The surface this nanobody covers is a helical face of a DUF4129 domain-containing protein from Micrococcales. It is rich in alanine, with a hydrophobic patch of leucine, proline and glycine and a few polar side chains nearby. All effects on binding described here come from structure prediction, as do the structures themselves, and none was measured.

Target sequence: MPAPLPEAVADELTRLVRRWQALPLDQALSFSAPVRALAQQYAAARHPGIPLPDLGPAVLPDQLTVVLYDALAAGDVTPAAAHADLVGLRRTLSARPNAGSRPVE

Starting nanobody, numbered sequentially along its chain: EVQLLESGGGEVQPGGSLRLSCAASGFTISRAAMSWYRQAPGKQREWVSTIDILGFIFYAESVKGRFTISRDNAKNTLYLQMSSLRAEDTAVYYCAKLLSSFAVAPDVGKDVDYWGQGTLVTVKP

Modelled complex:
């Protein structure tokens, strides 16, 4: 039986999925990059150089959940760091693009 | 084990330029939100700049337009290009790895995971 996700991480994943499902389609498509970037980061710890499969935005939160679970189980990321990542991701999905983008100068 | 090693500090005349480097080991720099901080003598450490995994970049108002943060993924190194230096820029500069991979206002420098040892920049009066 696999170990359960830490409670704080599981709670943030639930909030992320709920927020994701509430996005208009064009925003879900445009914000796929942040979710994919995080999922690719976790996947790369175990499988360097292997791209995360592009299965569309509907599957992307599930892909993130799987790679995060594997990274936590392997000790590649701490629960505190994973929680901070998910909070940051949720806030990124809530931010207007101009508020979070640059340019710098 | 995560390590951050700053270099490139030194003495410079007002109006001059320096490039600080931060060599990272124990993690891939492009997969972390990274910051520069500085601490002038007798003052609290203050945030200077942040770059996150999405490439979003933020600067403190006091350095905007004069400093540029960047990174070189091949060398696993963070940079701070400083120009138009002033006496008030004299400080020990610290590289920092943030706990989160994302930087979102207003918390763009919050929750440092690891600090570097610092490199001294002195702008002569």
């Amino acid at each position: 039986m696999p170990a359960p996700l830490p409670e704080a991480v599981a709670d943030e994943l639930t909030r992320l999925v709920r927020r994701w499902q509430a996005l208009p389609l064009d925003q879900a498509l445009s914000f796929s990059a942040p979710v994919r970037a995080l999922a690719q980061q976790y996947a790369a710890a175990r499988h360097p150089g292997i791209p995360l499969p592009d299965l569309g935005p509907a599957v992307l939160p599930d892909q993130l959940t799987v790679v995060l679970y594997d990274a936590l189980a392997a000790g590649d990321v701490t629960p505190a760091a994973a929680h901070a990542d998910l909070v940051g991701l949720r806030r990124t999905l809530s931010a207007r693009p101009n508020a979070g983008s640059r340019p710098v100068e | 084990e995560v390590q951050l090693l700053e270099s490139g500090g030194g003495e410079v005349q007002p109006g001059g330029s320096l490039r600080l480097s931060c060599a990272a080991s124990g993690f891939t720099i492009s997969r972390a939100a990274m910051s520069w901080y500085r601490q002038a003598p007798g003052k609290q450490r203050e945030w200077v700049s942040t770059i996150d995994i999405l490439g979003f970049i933020f600067y403190a108002e006091s350095v905007k337009g004069r400093f540029t943060i960047s990174r070189d993924n091949a060398k696993n190194t963070l940079y701070l290009q400083m120009s138009s230096l002033r006496a008030e820029d004299t400080a020990v500069y610290y590289c920092a790895k943030l706990l989160s991979s994302f930087a979102v206002a207003p918390d763009v420098g919050k929750d440092v995971d690891y600090w570097g040892q610092g490199t001294l920049v002195t702008v002569k009066p």

At the start, binder CDR2 residues I53 and L54 rest on target A37 and P34. CDR3 supplies the rest: L99 and S100 cover target A81 and A84, S101 hydrogen-bonds to target Q41 and D85, F102 lies against target L38, D85, G88 and L89, and V104 and D107 meet target R91. Each design is built on the best so far, the template.

F56Q+V104A scores above the start and becomes the template. In CDR2, F56 grazed target R102, whereas Q56 grazes target T92. The smaller A104 keeps target R91 but lets go of T92. Less hydrophobic bulk may suit this polar edge, though neither edit is tested alone.

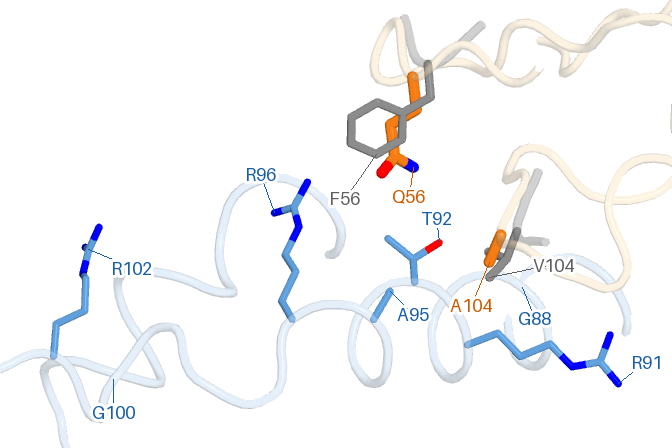
F56Q+V104A near target R91, T92 and R102, with old side chains gray, new ones orange and target residues blue. The close-ups each come from a single predicted structure, whose polar contacts are dashed; the text goes by what most predictions agree on, which may be fewer bonds.

R31A+F102Y is predicted to bind far worse. In the template, CDR1 residue R31 leans on target Q41 and F102 occupies the hydrophobic patch. Alanine removes the arginine's reach and tyrosine adds a hydroxyl, but no reliable pose emerges to show which matters.

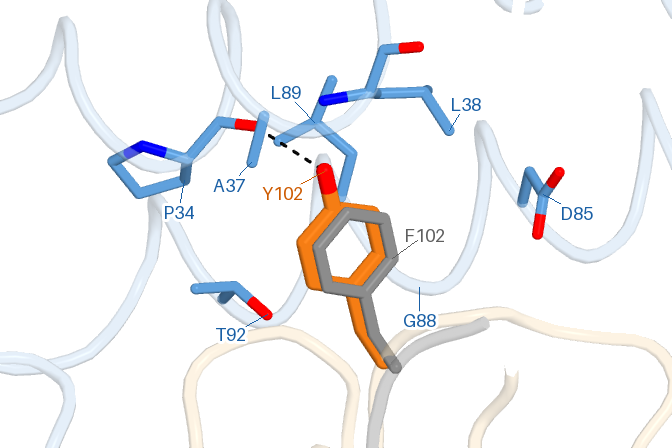
F102Y beside target P34, L38, G88 and L89.

With R31K+F58Y+L99K+S101A, predicted affinity falls steeply, and the binder cannot be placed with confidence. A101 lacks the hydroxyl that bonded to target Q41 and D85, while K99 brings charge where leucine covered target A81 and A84. Either could hurt, as could altering R31; F58 had no stable contact.

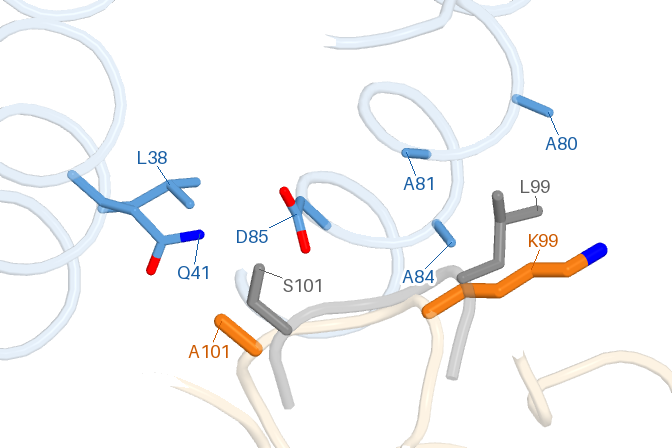
S101A and L99K with target Q41, A81, A84 and D85.

R31H+S100A+A104G+D107E scores far below the template, again without a dependable pose. The edits disturb R31 on target Q41, S100 with its hydrogen bond to the target A84 backbone, and both the packing and the salt bridge at target R91. Individually modest changes may add up.

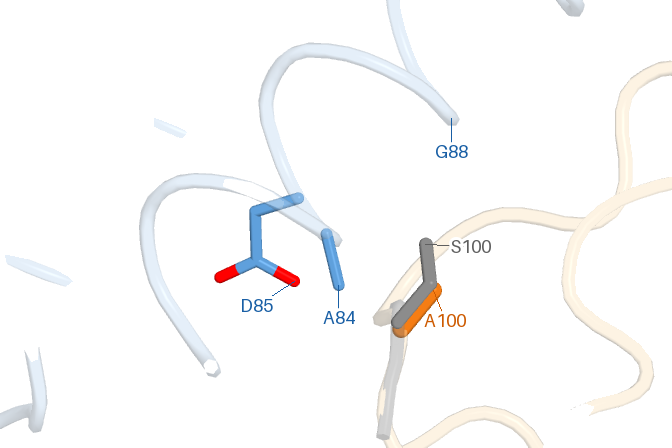
S100A next to target A84, D85 and G88.

I53F+L99Y+S101K+F102L is predicted to bind worse. F53 reaches target L38 and Q41, K101 forms a salt bridge with target D85, and L102 still covers the patch, but Y99 only brushes target A81. The binder shifts, losing the S100 hydrogen bond and its grip on target R91, which may outweigh the gains.

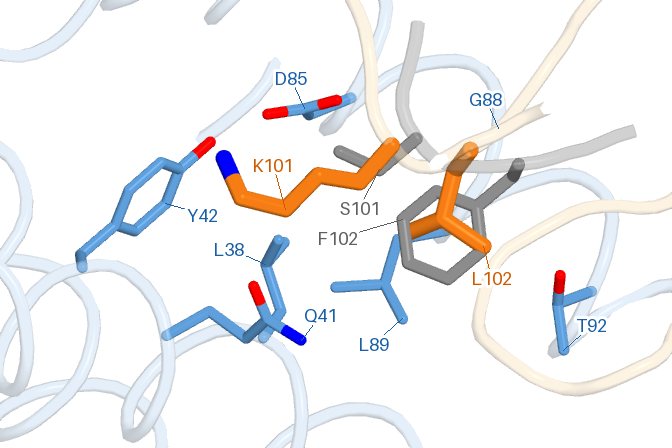
F102L and S101K among target L38, Q41, D85 and L89.

Predicted affinity rises with A32Y+I57T+A105E+D111L, the new template. CDR3 residue D111 had no lasting contact, whereas L111 lies on target A80 and A81, whose methyl groups plausibly favor leucine. Y32 skims target Q41, and T57 and E105 have no steady partner. As the pose shifts, R31 and Q56 gain hydrogen bonds to target Q41 and T92, L99 loses its packing, and S100 trades its hydrogen bond for contact with target A81.

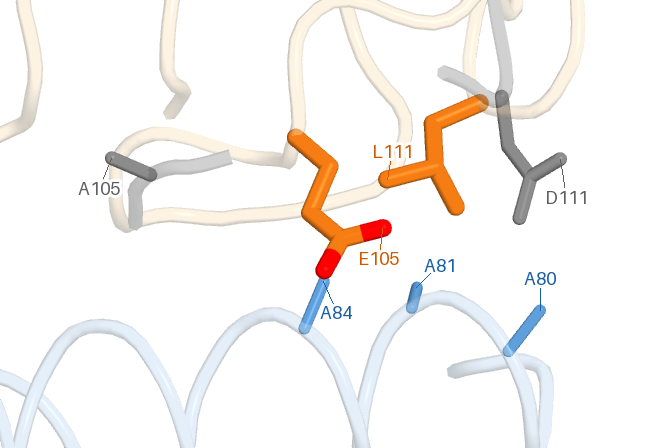
D111L and A105E with target A80, A81 and A84, the old binder laid onto the new pose.

R31S+S101A+A103P+L111Y scores far below this template and yields no trustworthy pose. Serine shortens the side chain that bonded to target Q41, and tyrosine enlarges the one on target A80 and A81. Proline could also strain CDR3 just beyond its backbone bonds to target D85.

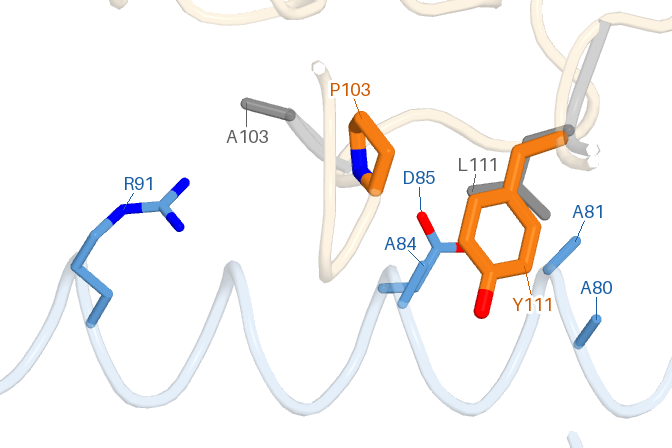
L111Y and A103P near target A80, A81, D85 and R91, laid onto the earlier design's pose.

For G55I+T57N+Y59F+A104Y, predicted affinity falls. The edited CDR2 positions have no steady contact before or after, and Y104 rests on target V87 where alanine grazed target A84. The contacts do not explain the loss.

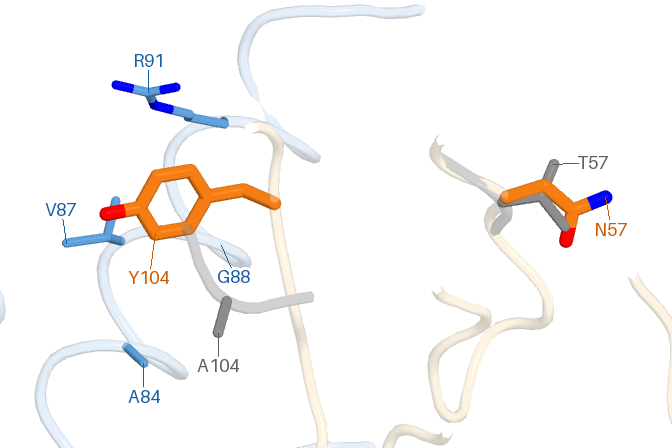
A104Y and T57N with target A84, V87 and R91, the old binder laid onto the new pose.

F102Y+L111M is predicted to bind much worse. Y102 keeps the ring's packing and adds a hydrogen bond to the target P34 backbone, while A104 gains a backbone bond to target R91. However, M111 leaves target A80 and A81 for A84 and the pose shifts, which may be the costly part.

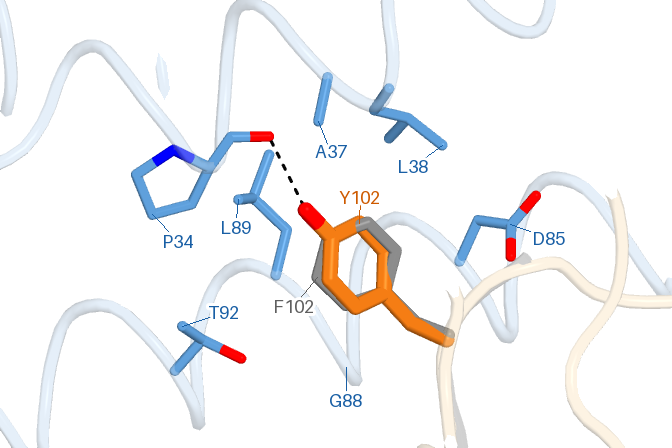
F102Y amid target P34, L38, D85 and L89.

L98S+L99S scores above the template and replaces it. These CDR3 leucines did little at the interface: L98 had no stable partner and L99 only skimmed target T78 and A81. The serines do little too, but R31 and S101 gain hydrogen bonds to target Q41, and F102 settles against target D85. Shedding idle bulk may let the loop seat better.

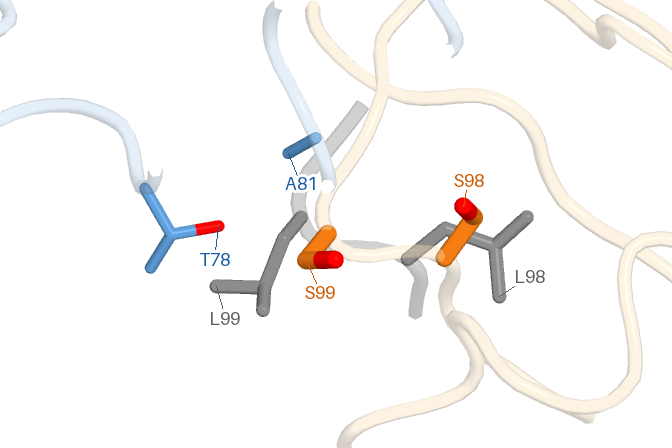
L98S+L99S near target T78 and A81.

Predicted affinity falls sharply with Q56F+S100G+A104V+L111D, and the pose is uncertain. Phenylalanine cannot make the Q56 hydrogen bond to target T92, and aspartate puts charge where leucine met target A80. Glycine may also loosen CDR3, and valine may crowd target A84 and V87.

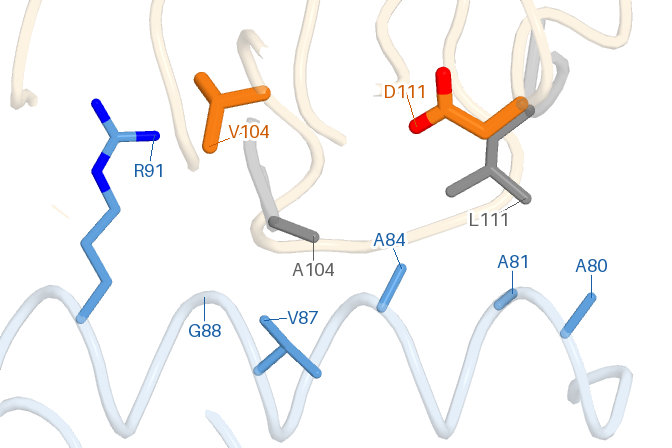
A104V and L111D near target A80, A84, V87 and R91, laid onto the earlier design's pose.

I53F+Q56F scores below the template. F53 keeps target A37 and adds L38, but F56 loses both the hydrogen bond and the packing at target T92. That lost polar contact is the likelier cause, although F53 may contribute.

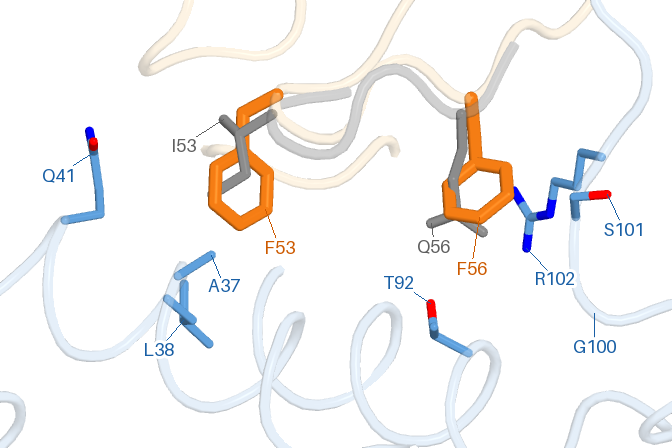
I53F+Q56F with target A37, L38 and T92.

R31S+P106Y is predicted to bind worse. R31 held target Q41 through both side chain and backbone, and serine keeps only its backbone bond. Y106 finds no partner where proline brushed target R91. Elsewhere, S101 releases target Q41 and A104 releases target V87, suggesting a broader loosening.

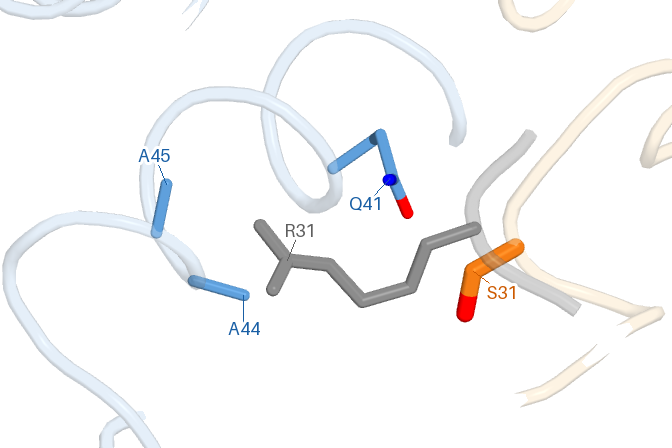
R31S beside target Q41, A44 and A45.

Q56Y+F102R scores far below the template, with no convincing placement of the binder. Arginine introduces charge where the ring lay on target P34, L38, G88 and L89, and burying it there would probably be expensive. The glutamine that bonded to target T92 is gone as well.

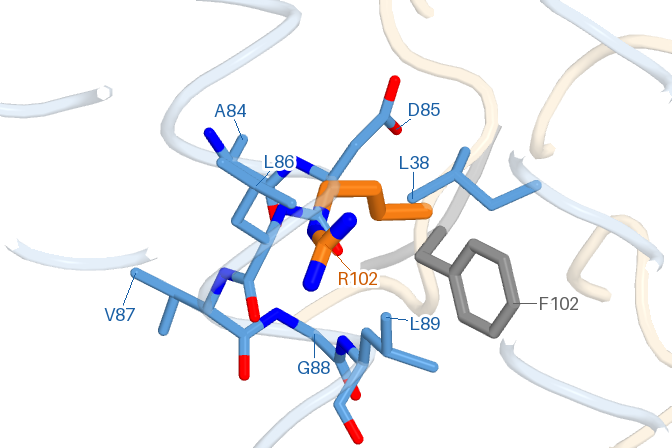
F102R near target L38, D85, G88 and L89, laid onto the earlier design's pose.

F102Y alone is predicted to bind better and is carried forward. Tyrosine retains all the phenylalanine's contacts, and its hydroxyl hydrogen-bonds to the target P34 backbone, apparently adding a polar anchor at no cost in packing. The earlier losses with this edit therefore probably reflect its companions, R31A and L111M, or the different templates.

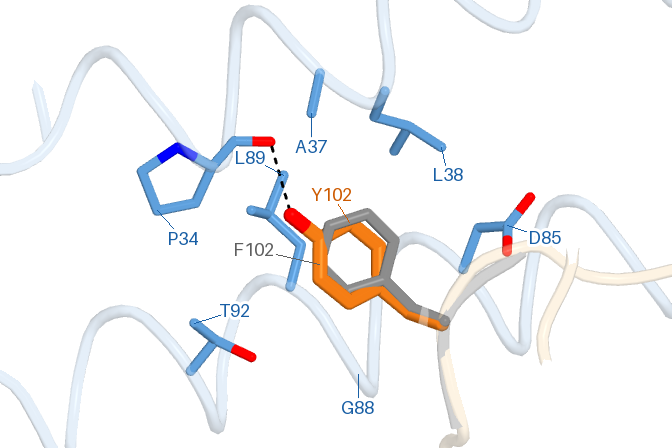
F102Y with target P34, L38, D85, G88 and L89.

With S100I+L111Y, predicted affinity falls a long way. I100 adds target D85 to its contact with A81, and Y111 spreads from target A80 onto A81 and A84. More contact does not help, perhaps because isoleucine shields a carboxylate from water or the ring is too bulky here.

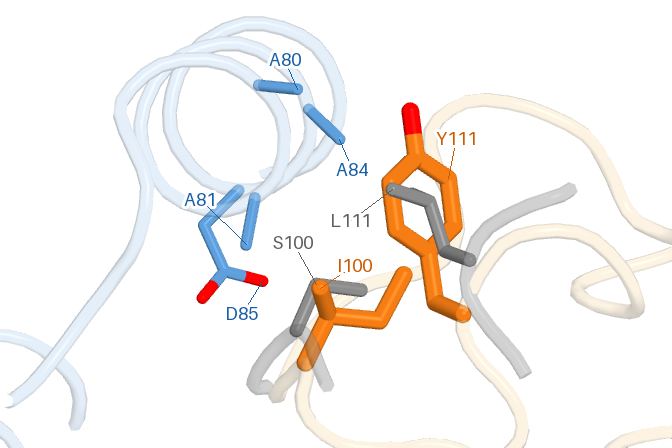
S100I+L111Y beside target A80, A81, A84 and D85.

R31K+S101A scores below the template. Both positions keep their backbone hydrogen bonds, to target Q41 and D85 respectively, but lysine does not reproduce the arginine's packing against Q41, and Q56 stops packing against target T92. The original side chains seem to offer something the backbone bonds cannot replace.

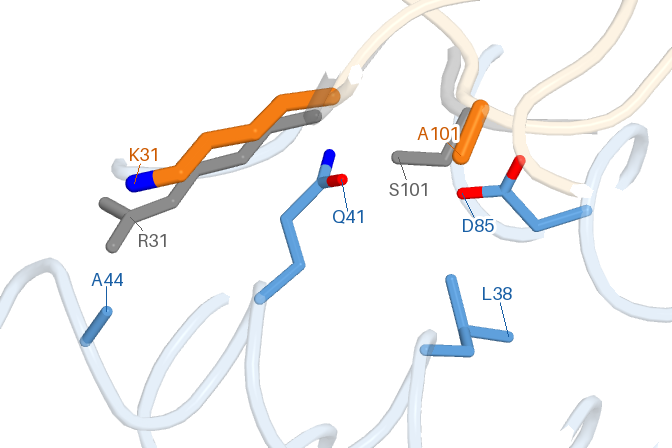
R31K+S101A near target L38, Q41, A44 and D85.

The best design overall is thus the one made by F102Y alone. It carries A32Y+F56Q+I57T+L98S+L99S+F102Y+V104A+A105E+D111L, has a confidently modelled interface, and is predicted to bind far better than the start.

Final sequence: EVQLLESGGGEVQPGGSLRLSCAASGFTISRYAMSWYRQAPGKQREWVSTIDILGQTFYAESVKGRFTISRDNAKNTLYLQMSSLRAEDTAVYYCAKSSSSYAAEPDVGKLVDYWGQGTLVTVKP

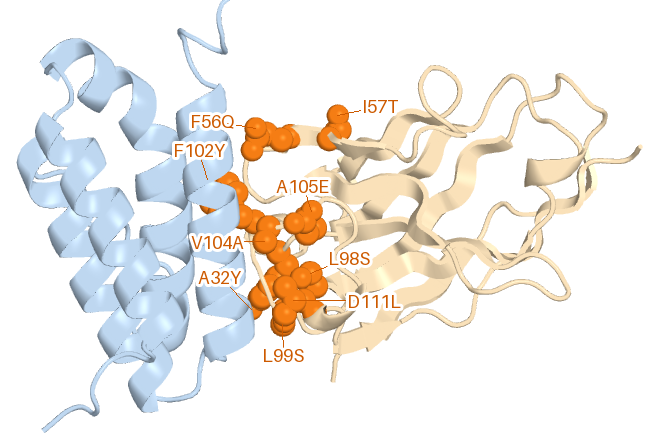
The whole final complex, target pale blue and binder pale orange, with side chains that differ from the start as orange spheres.

The predictions favor an aromatic ring at binder position 102 on target P34, L38, G88 and L89, preferably a tyrosine that reaches the P34 backbone, while the backbone of binder residues 101 and 102 holds target D85. Around this center they favor aliphatic side chains on small hydrophobic ones: I53 on target A37, L54 on target P34 and L111 on target A80. Long polar side chains serve the edges, with R31 on target Q41, Q56 on target T92 and E105 forming a salt bridge with target R91. Small residues are favored at binder positions 98 to 101 and 104.

The changes to avoid, inferred from combined edits, are charge at binder position 102, replacing R31 or L111, an aromatic ring at 53 or 56, and added bulk at 100 or 104. On this surface, extra contacts from larger side chains often come with lower predicted affinity.